The nanobody in this design run covers a patch of a cupredoxin domain-containing protein from Alphaproteobacteria. The surface is mostly loops, where two leucines and an isoleucine lie among polar and charged residues, while strands contribute a tyrosine and an aspartate.

Target sequence: MAFGVCAAWAADTVTVSQSRRVFDPPQIDIVRGTTVRFVNDDGRLLHQVYTSSPTFSFDSGEQKPGATVEARFDKPGTFTVLCGIHPKMRLSVTVR

Starting nanobody: QVQLQESGGGLVQPGGSLRLSCTASESIDRALYMGWYRQISGKERELVARIYRATGFKDYSDSVKGRFTITRDNTKNTVYLQMNSLKRGDTAVYYCNALVVEDDIPNNIWGQGTQVTVSS

This is the structural model for those sequences.
Amino acid sequence: MAFGVCAAWAADTVTVSQSRRVFDPPQIDIVRGTTVRFVNDDGRLLHQVYTSSPTFSFDSGEQKPGATVEARFDKPGTFTVLCGIHPKMRLSVTVR
Amino acid sequence: QVQLQESGGGLVQPGGSLRLSCTASESIDRALYMGWYRQISGKERELVARIYRATGFKDYSDSVKGRFTITRDNTKNTVYLQMNSLKRGDTAVYYCNALVVEDDIPNNIWGQGTQVTVSS
């Protein structure tokens, strides 16, 4: 008698640091359902994490030093994640 | 120097509605958000609603969700607060606010406030 155990899958979590006005890493490849955890590691600076696209949008709002923001990426595609305060900050998220 | 001017306050009965307006003296391209705070007598100033410039994302306090709506008109440098189903507990001075970040220095800009009184 063999029971197949349905493994409870845990959502993958990938961490991206915001330090020295950059996302680190500046590019990630993930699968659908992955949660990305954004950590403001920039000591004294305010940040914001957002993306806006036809299929998926989110906005962290004000992200204070030390704050963590999470977003789940459920749609396939390539998304540009930005900071509304620092226009040169860019993260490329490829979702398979 | 950017200035914020509120209007639309007044006296209203419970269950009534008011619409507040706040106009910036010039375009605030570097604002993270504009919004509304209120000060209930004897309490600290508290967030009511704000709208983020880059995305239009709206953030409301729990006490006003479903009753208040923030909107904006970028051509007029104006945000609005539609306040429906007003309660006596909404009586406060309502302040327009913008958070402007220049050279990584955050500055809160405040209006002078407009009184909202909910009373029979």

All structures and binding effects here are computed, and none has been checked by experiment. Each candidate carries one mutation and is compared with the template, the best design so far. Numbering is sequential along each chain and follows no antibody scheme.

## Candidate 1: Asp104 to tryptophan

What does D104W do in CDR3, the nanobody's third binding loop?

Result: Predicted affinity decreases. Asp104 forms a salt bridge with the target's Arg21, hydrogen bonds to its His86 and rests against its Leu45. The mutant has no reliably modeled binding position, so its contacts are unknown, but losing the charge pair is a plausible cause.

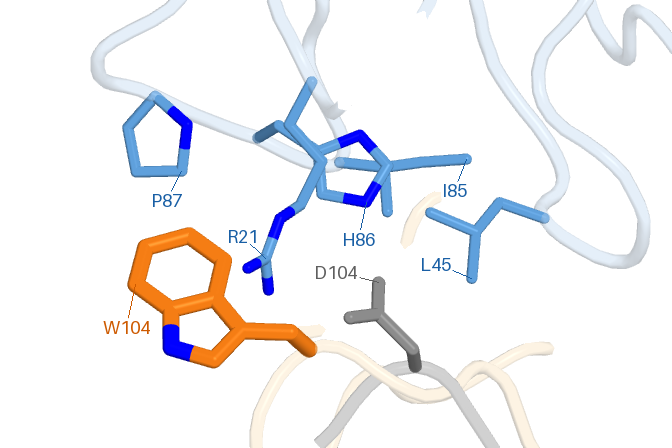
D104W near target Arg21, Leu45 and His86, with the old side chain gray, the new one orange and target residues blue. Dashes in these pictures mark polar contacts in a single prediction; only those that persist from model to model count as bonds in the text.

## Candidate 2: Val101 to isoleucine

How does V101I, which adds one carbon to a CDR3 side chain, affect binding?

Result: Computed binding goes up, and V101I joins the template. Both side chains lie against target Ile85, and the longer one may fit that hydrophobic contact more fully. Elsewhere, the binder's Ala54 trades contact with target Tyr50 for target Gly84.

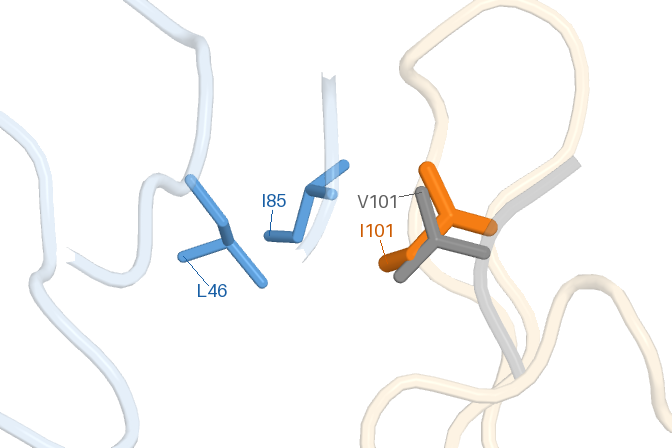
V101I beside target Leu46 and Ile85.

## Candidate 3: Leu99 to histidine

What happens when L99H puts a polar ring into CDR3?

Result: Predicted affinity falls sharply. Leu99 only grazes target Leu46 and Glu62, yet the mutant cannot be placed on the target with confidence. Such light contacts do not explain so large a loss.

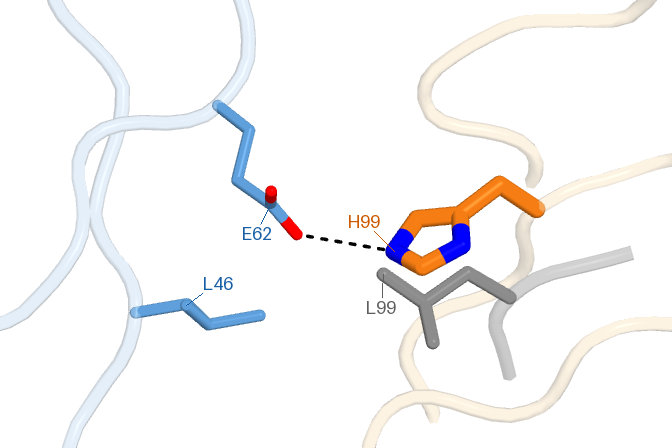
L99H with target Leu46 and Glu62.

## Candidate 4: Leu32 to glutamine

In CDR1, what comes of L32Q, an amide in place of a hydrocarbon?

Result: The mutation is predicted to weaken binding greatly. Leu32 nestles against target Gln48, Glu62 and Ile85, whereas the glutamine version yields no dependable complex. Despite its polar neighbors, this spot may prefer a nonpolar side chain.

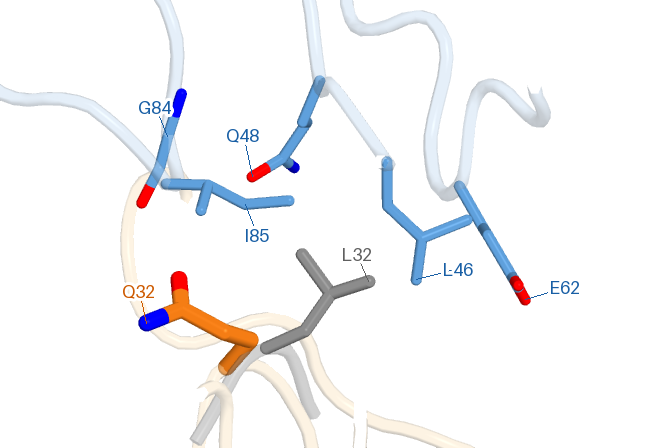
L32Q laid onto the template's pose, with target Gln48, Glu62 and Ile85.

## Candidate 5: Thr55 to asparagine

Does it matter if T55N exchanges one small polar residue for another in CDR2?

Result: The exchange is computed to be strongly unfavorable. Thr55 touches target Tyr50 and Asp59 and hydrogen bonds to the latter. Asparagine can also form hydrogen bonds, but it leaves the binding geometry uncertain, which suggests that threonine's branched shape or hydroxyl placement matters.

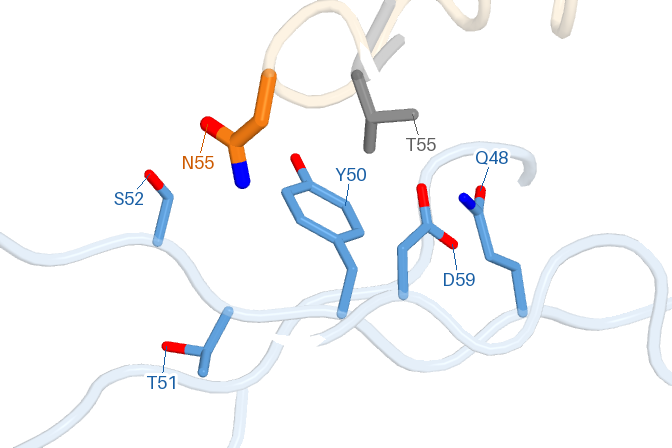
T55N among target Gln48, Tyr50 and Asp59.

## Candidate 6: Tyr52 to arginine

How does Y52R fare, bringing a positive charge into CDR2 near the target's acidic residues?

Result: Computed binding goes down steeply. Tyr52 lies against target Gly61 and hydrogen bonds to the backbone of target Glu62. No trustworthy arrangement emerges with arginine, so nearby opposite charges apparently cannot make up for the ring.

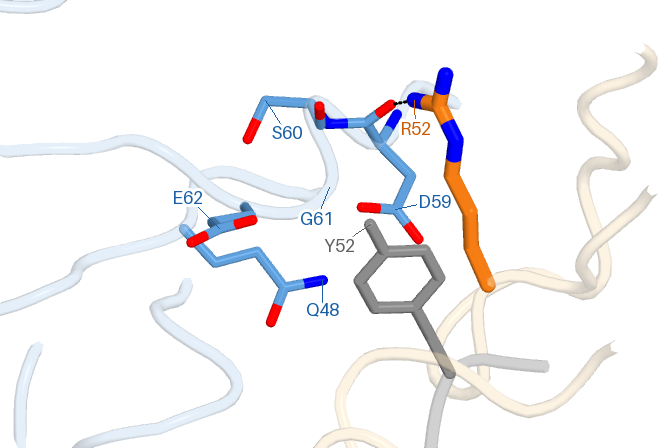
Y52R with target Asp59, Gly61 and Glu62.

## Candidate 7: Tyr52 to aspartate

What about a negative charge at the same position, Y52D?

Result: Predicted affinity decreases by a wide margin. The model is unsure how this mutant sits. Aspartate is probably too short to cover target Gly61 as tyrosine does, and target Asp59 and Glu62 may repel it.

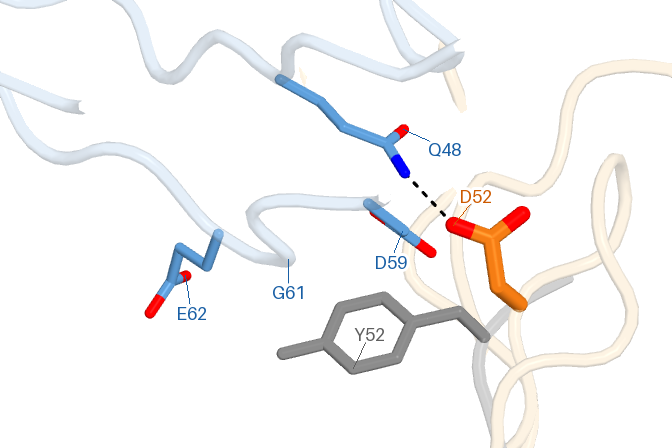
Y52D near target Asp59, Gly61 and Glu62.

## Candidate 8: Leu32 to asparagine

How does CDR1 respond to a shorter amide, L32N?

Result: Predicted affinity falls. Asn32 gives up leucine's packing against target Gln48, Glu62 and Ile85. It instead hydrogen bonds to Gln48 and to the backbone of target Gly84, which it also touches.

The nanobody shifts, bringing its Tyr52 against target Gln48 and moving its Ala54 from target Gly84 to Tyr50. Its Arg53 loses a hydrogen bond to the Gly84 backbone, and its Asp104 leaves target Leu45. The new hydrogen bonds seem not to repay these losses.

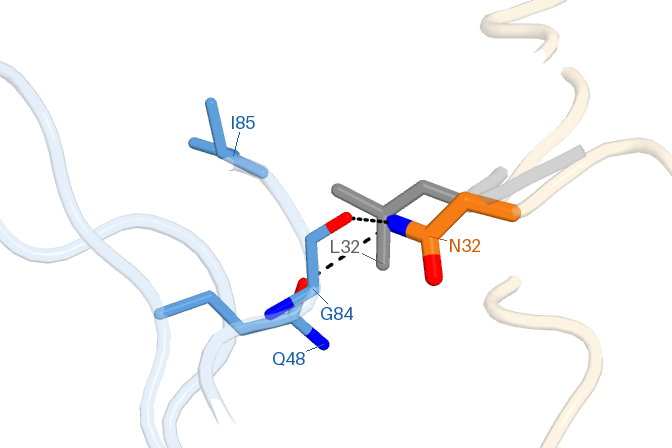
L32N with target Gln48, Gly84 and Ile85, the old binder laid onto the new pose.

## Candidate 9: Leu99 to tyrosine

What is the effect of a large aromatic residue in CDR3, through L99Y?

Result: It is computed to be highly unfavorable. The bound arrangement becomes uncertain, and leucine's faint contact with target Leu46 and Glu62 again offers little explanation. Since both rings tried here fare badly, Leu99 may help hold the nanobody's own loops in shape.

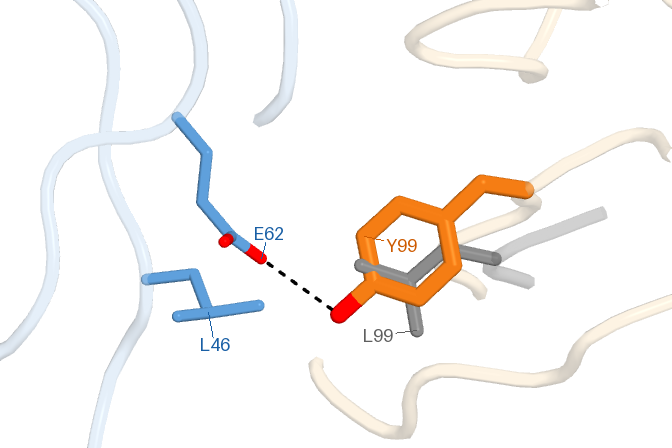
L99Y beside target Leu46 and Glu62.

## Candidate 10: Tyr52 to serine

Y52S keeps a hydroxyl in CDR2 and removes the ring, so what follows?

Result: Computed binding goes far down, and no clear binding mode remains. Serine probably cannot reach across target Gly61 to the Glu62 backbone as tyrosine does.

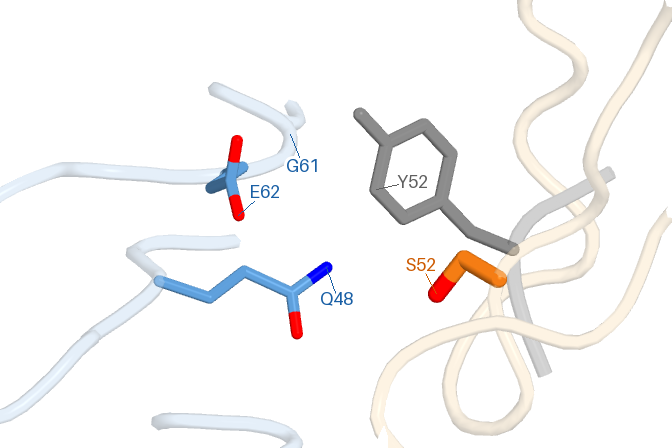
Y52S with target Gln48, Gly61 and Glu62.

## Candidate 11: Pro106 to lysine

What changes when P106K replaces a rigid CDR3 residue with a flexible, charged one?

Result: The mutation is predicted to weaken binding. Lysine keeps proline's contact with target Leu46, while the binder's Ala54 moves from target Gly84 back to Tyr50. These contacts give no clear cause, though proline may steady the loop or better suit a hydrophobic partner.

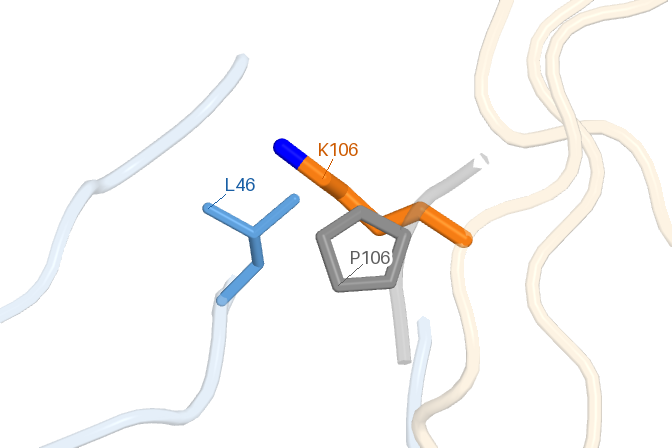
P106K next to target Leu46.

## Candidate 12: Leu32 to phenylalanine

How does an aromatic ring in CDR1, L32F, compare with leucine?

Result: Predicted affinity rises, and L32F is carried forward alongside V101I. Phe32 keeps the contacts with target Gln48, Glu62 and Ile85 and also reaches target Leu46. The binder's Thr55 gains a hydrogen bond to Gln48, while its Arg53 loses the one to the target's Gly84 backbone. Together with the two amides, this suggests that nonpolar surface is what counts here.

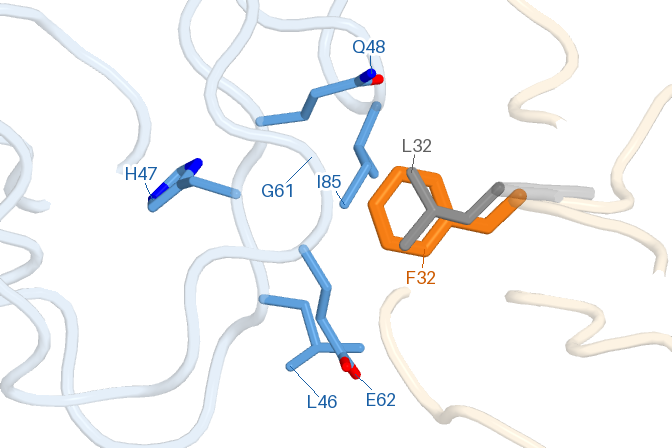
L32F among target Leu46, Gln48, Glu62 and Ile85.

## Candidate 13: Asp104 to phenylalanine

What does the same ring do in CDR3, as D104F?

Result: Predicted affinity decreases sharply. The model cannot settle on a complex. Phenylalanine might suit target Leu45, but it cannot reproduce aspartate's salt bridge to target Arg21 or hydrogen bond to target His86.

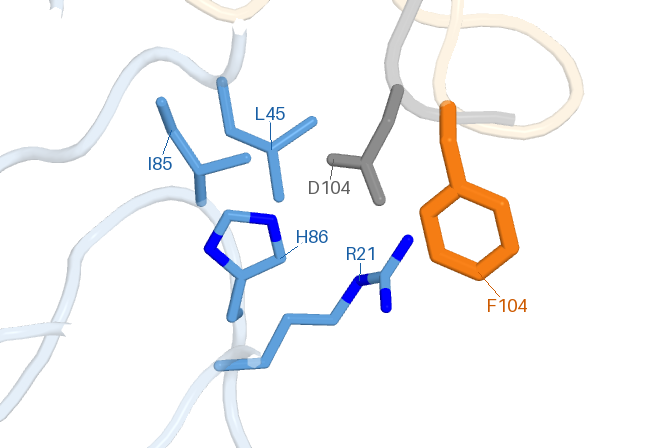
D104F laid onto the template's pose, with target Arg21, Leu45 and His86.

## Candidate 14: Ile101 to proline

How does I101P, which constrains the CDR3 backbone, turn out?

Result: Proline is predicted to weaken binding severely. Ile101 leans on target Ile85, and without it the nanobody's placement is doubtful. Proline has less reach and no backbone NH, so it may both lose that contact and distort the loop.

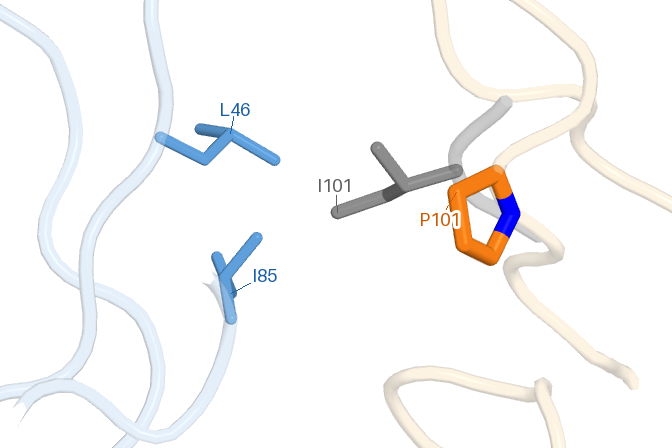
I101P laid onto the template's pose, beside target Leu46 and Ile85.

## Candidate 15: Asp104 to glycine

What if D104G removes this CDR3 side chain altogether?

Result: Computed binding goes down a long way, and the modeled complex is unreliable. Bulk alone therefore seems unlikely to explain the losses at this position. Glycine, phenylalanine and tryptophan all lack the carboxylate that engages target Arg21 and His86.

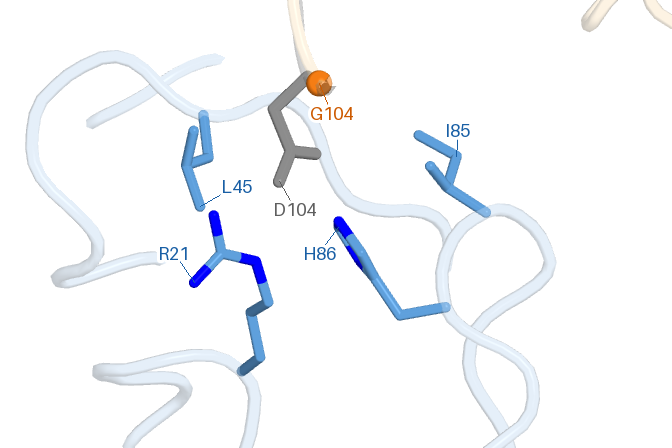
D104G laid onto the template's pose, near target Arg21, Leu45 and His86.

## Candidate 16: Phe57 to arginine

In CDR2, what comes of trading a ring for a positive charge with F57R?

Result: Predicted affinity increases, and the template takes on F57R. Like phenylalanine, Arg57 lies along target Asp59 and Gly61, and it adds hydrogen bonds to the backbone of target Asp59 and Ser60. These bonds probably account for the gain, as no salt bridge to Asp59 is modeled.

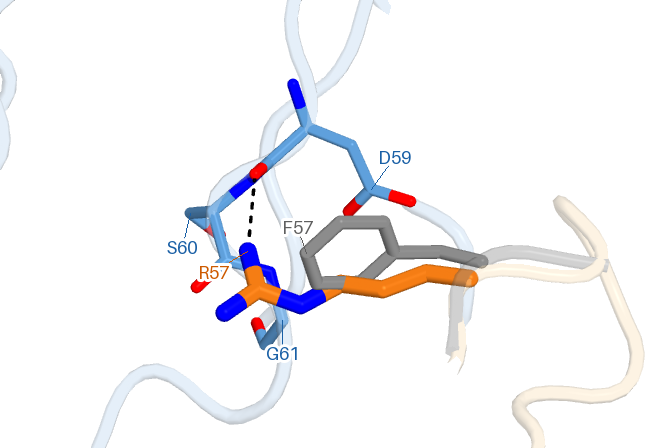
F57R alongside target Asp59, Ser60 and Gly61.

## Candidate 17: Tyr52 to phenylalanine

What happens when Y52F keeps the CDR2 ring and drops its hydroxyl?

Result: Predicted affinity is about the same, so the template keeps tyrosine. Phe52 still covers target Gly61 and Glu62. The hydrogen bond to the Glu62 backbone disappears, as does the one from the binder's Arg57 to the target's Ser60 backbone. Given the losses with arginine, aspartate and serine, the ring appears to be the important part.

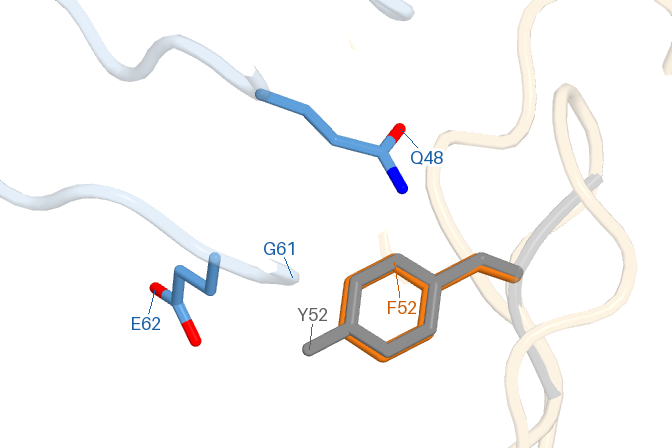
Y52F with target Gln48, Gly61 and Glu62.

## Candidate 18: Ile28 to leucine

Does moving a side-chain branch in CDR1, through I28L, make a difference?

Result: Computed binding is essentially unchanged, and the mutation is not kept. Neither residue makes lasting contact with the target, which fits the neutral outcome.

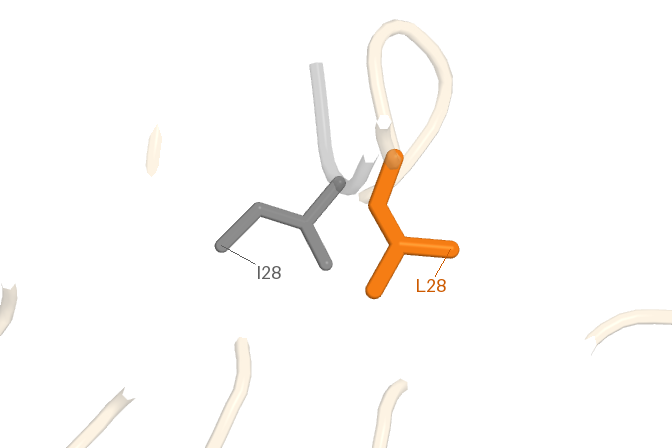
I28L, with no target residue close enough to be drawn.

## What the target wants

The best design combines L32F, F57R and V101I. Its predicted affinity is far higher than that of the starting nanobody, and its interface is modeled with confidence.

Final nanobody: QVQLQESGGGLVQPGGSLRLSCTASESIDRAFYMGWYRQISGKERELVARIYRATGRKDYSDSVKGRFTITRDNTKNTVYLQMNSLKRGDTAVYYCNALVIEDDIPNNIWGQGTQVTVSS

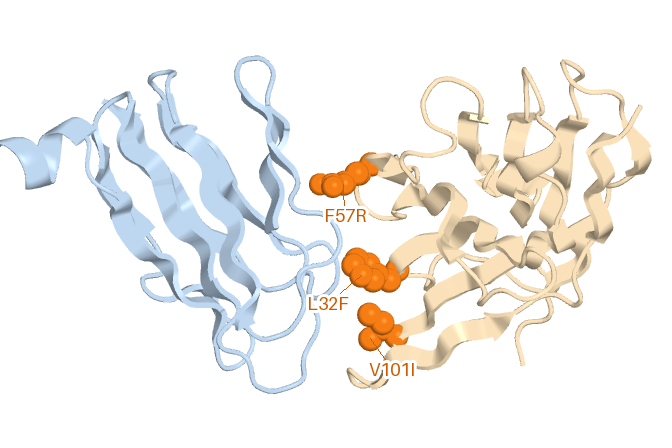
The whole final complex, with the target pale blue, the binder pale orange and the side chains changed by L32F, F57R and V101I as orange spheres.

The predictions favor nonpolar cover for the target's Leu46 and Ile85. The binder's Phe32 touches both, with its Ile101 on Ile85 and its Pro106 on Leu46. Somewhat larger hydrophobic residues than the starting ones are favored at positions 32 and 101.

Along the target's stretch from Asp59 to Glu62, the models prefer a mix of shape and hydrogen bonding. That means an aromatic ring at binder position 52, a threonine at 55 bonding to target Gln48 and Asp59, and an arginine at 57 reaching the target backbone. In the final model, target Glu62 also forms a salt bridge with the binder's Arg50 and touches its Tyr33, though neither binder position is varied. Facing target Arg21 and His86, aspartate at binder position 104 is preferred over every replacement tried.

The predictions argue against amides at binder positions 32 and 55, bulky rings at 99, proline at 101 and lysine at 106. They also consistently disfavor giving up the aromatic ring at 52 or the negative charge at 104.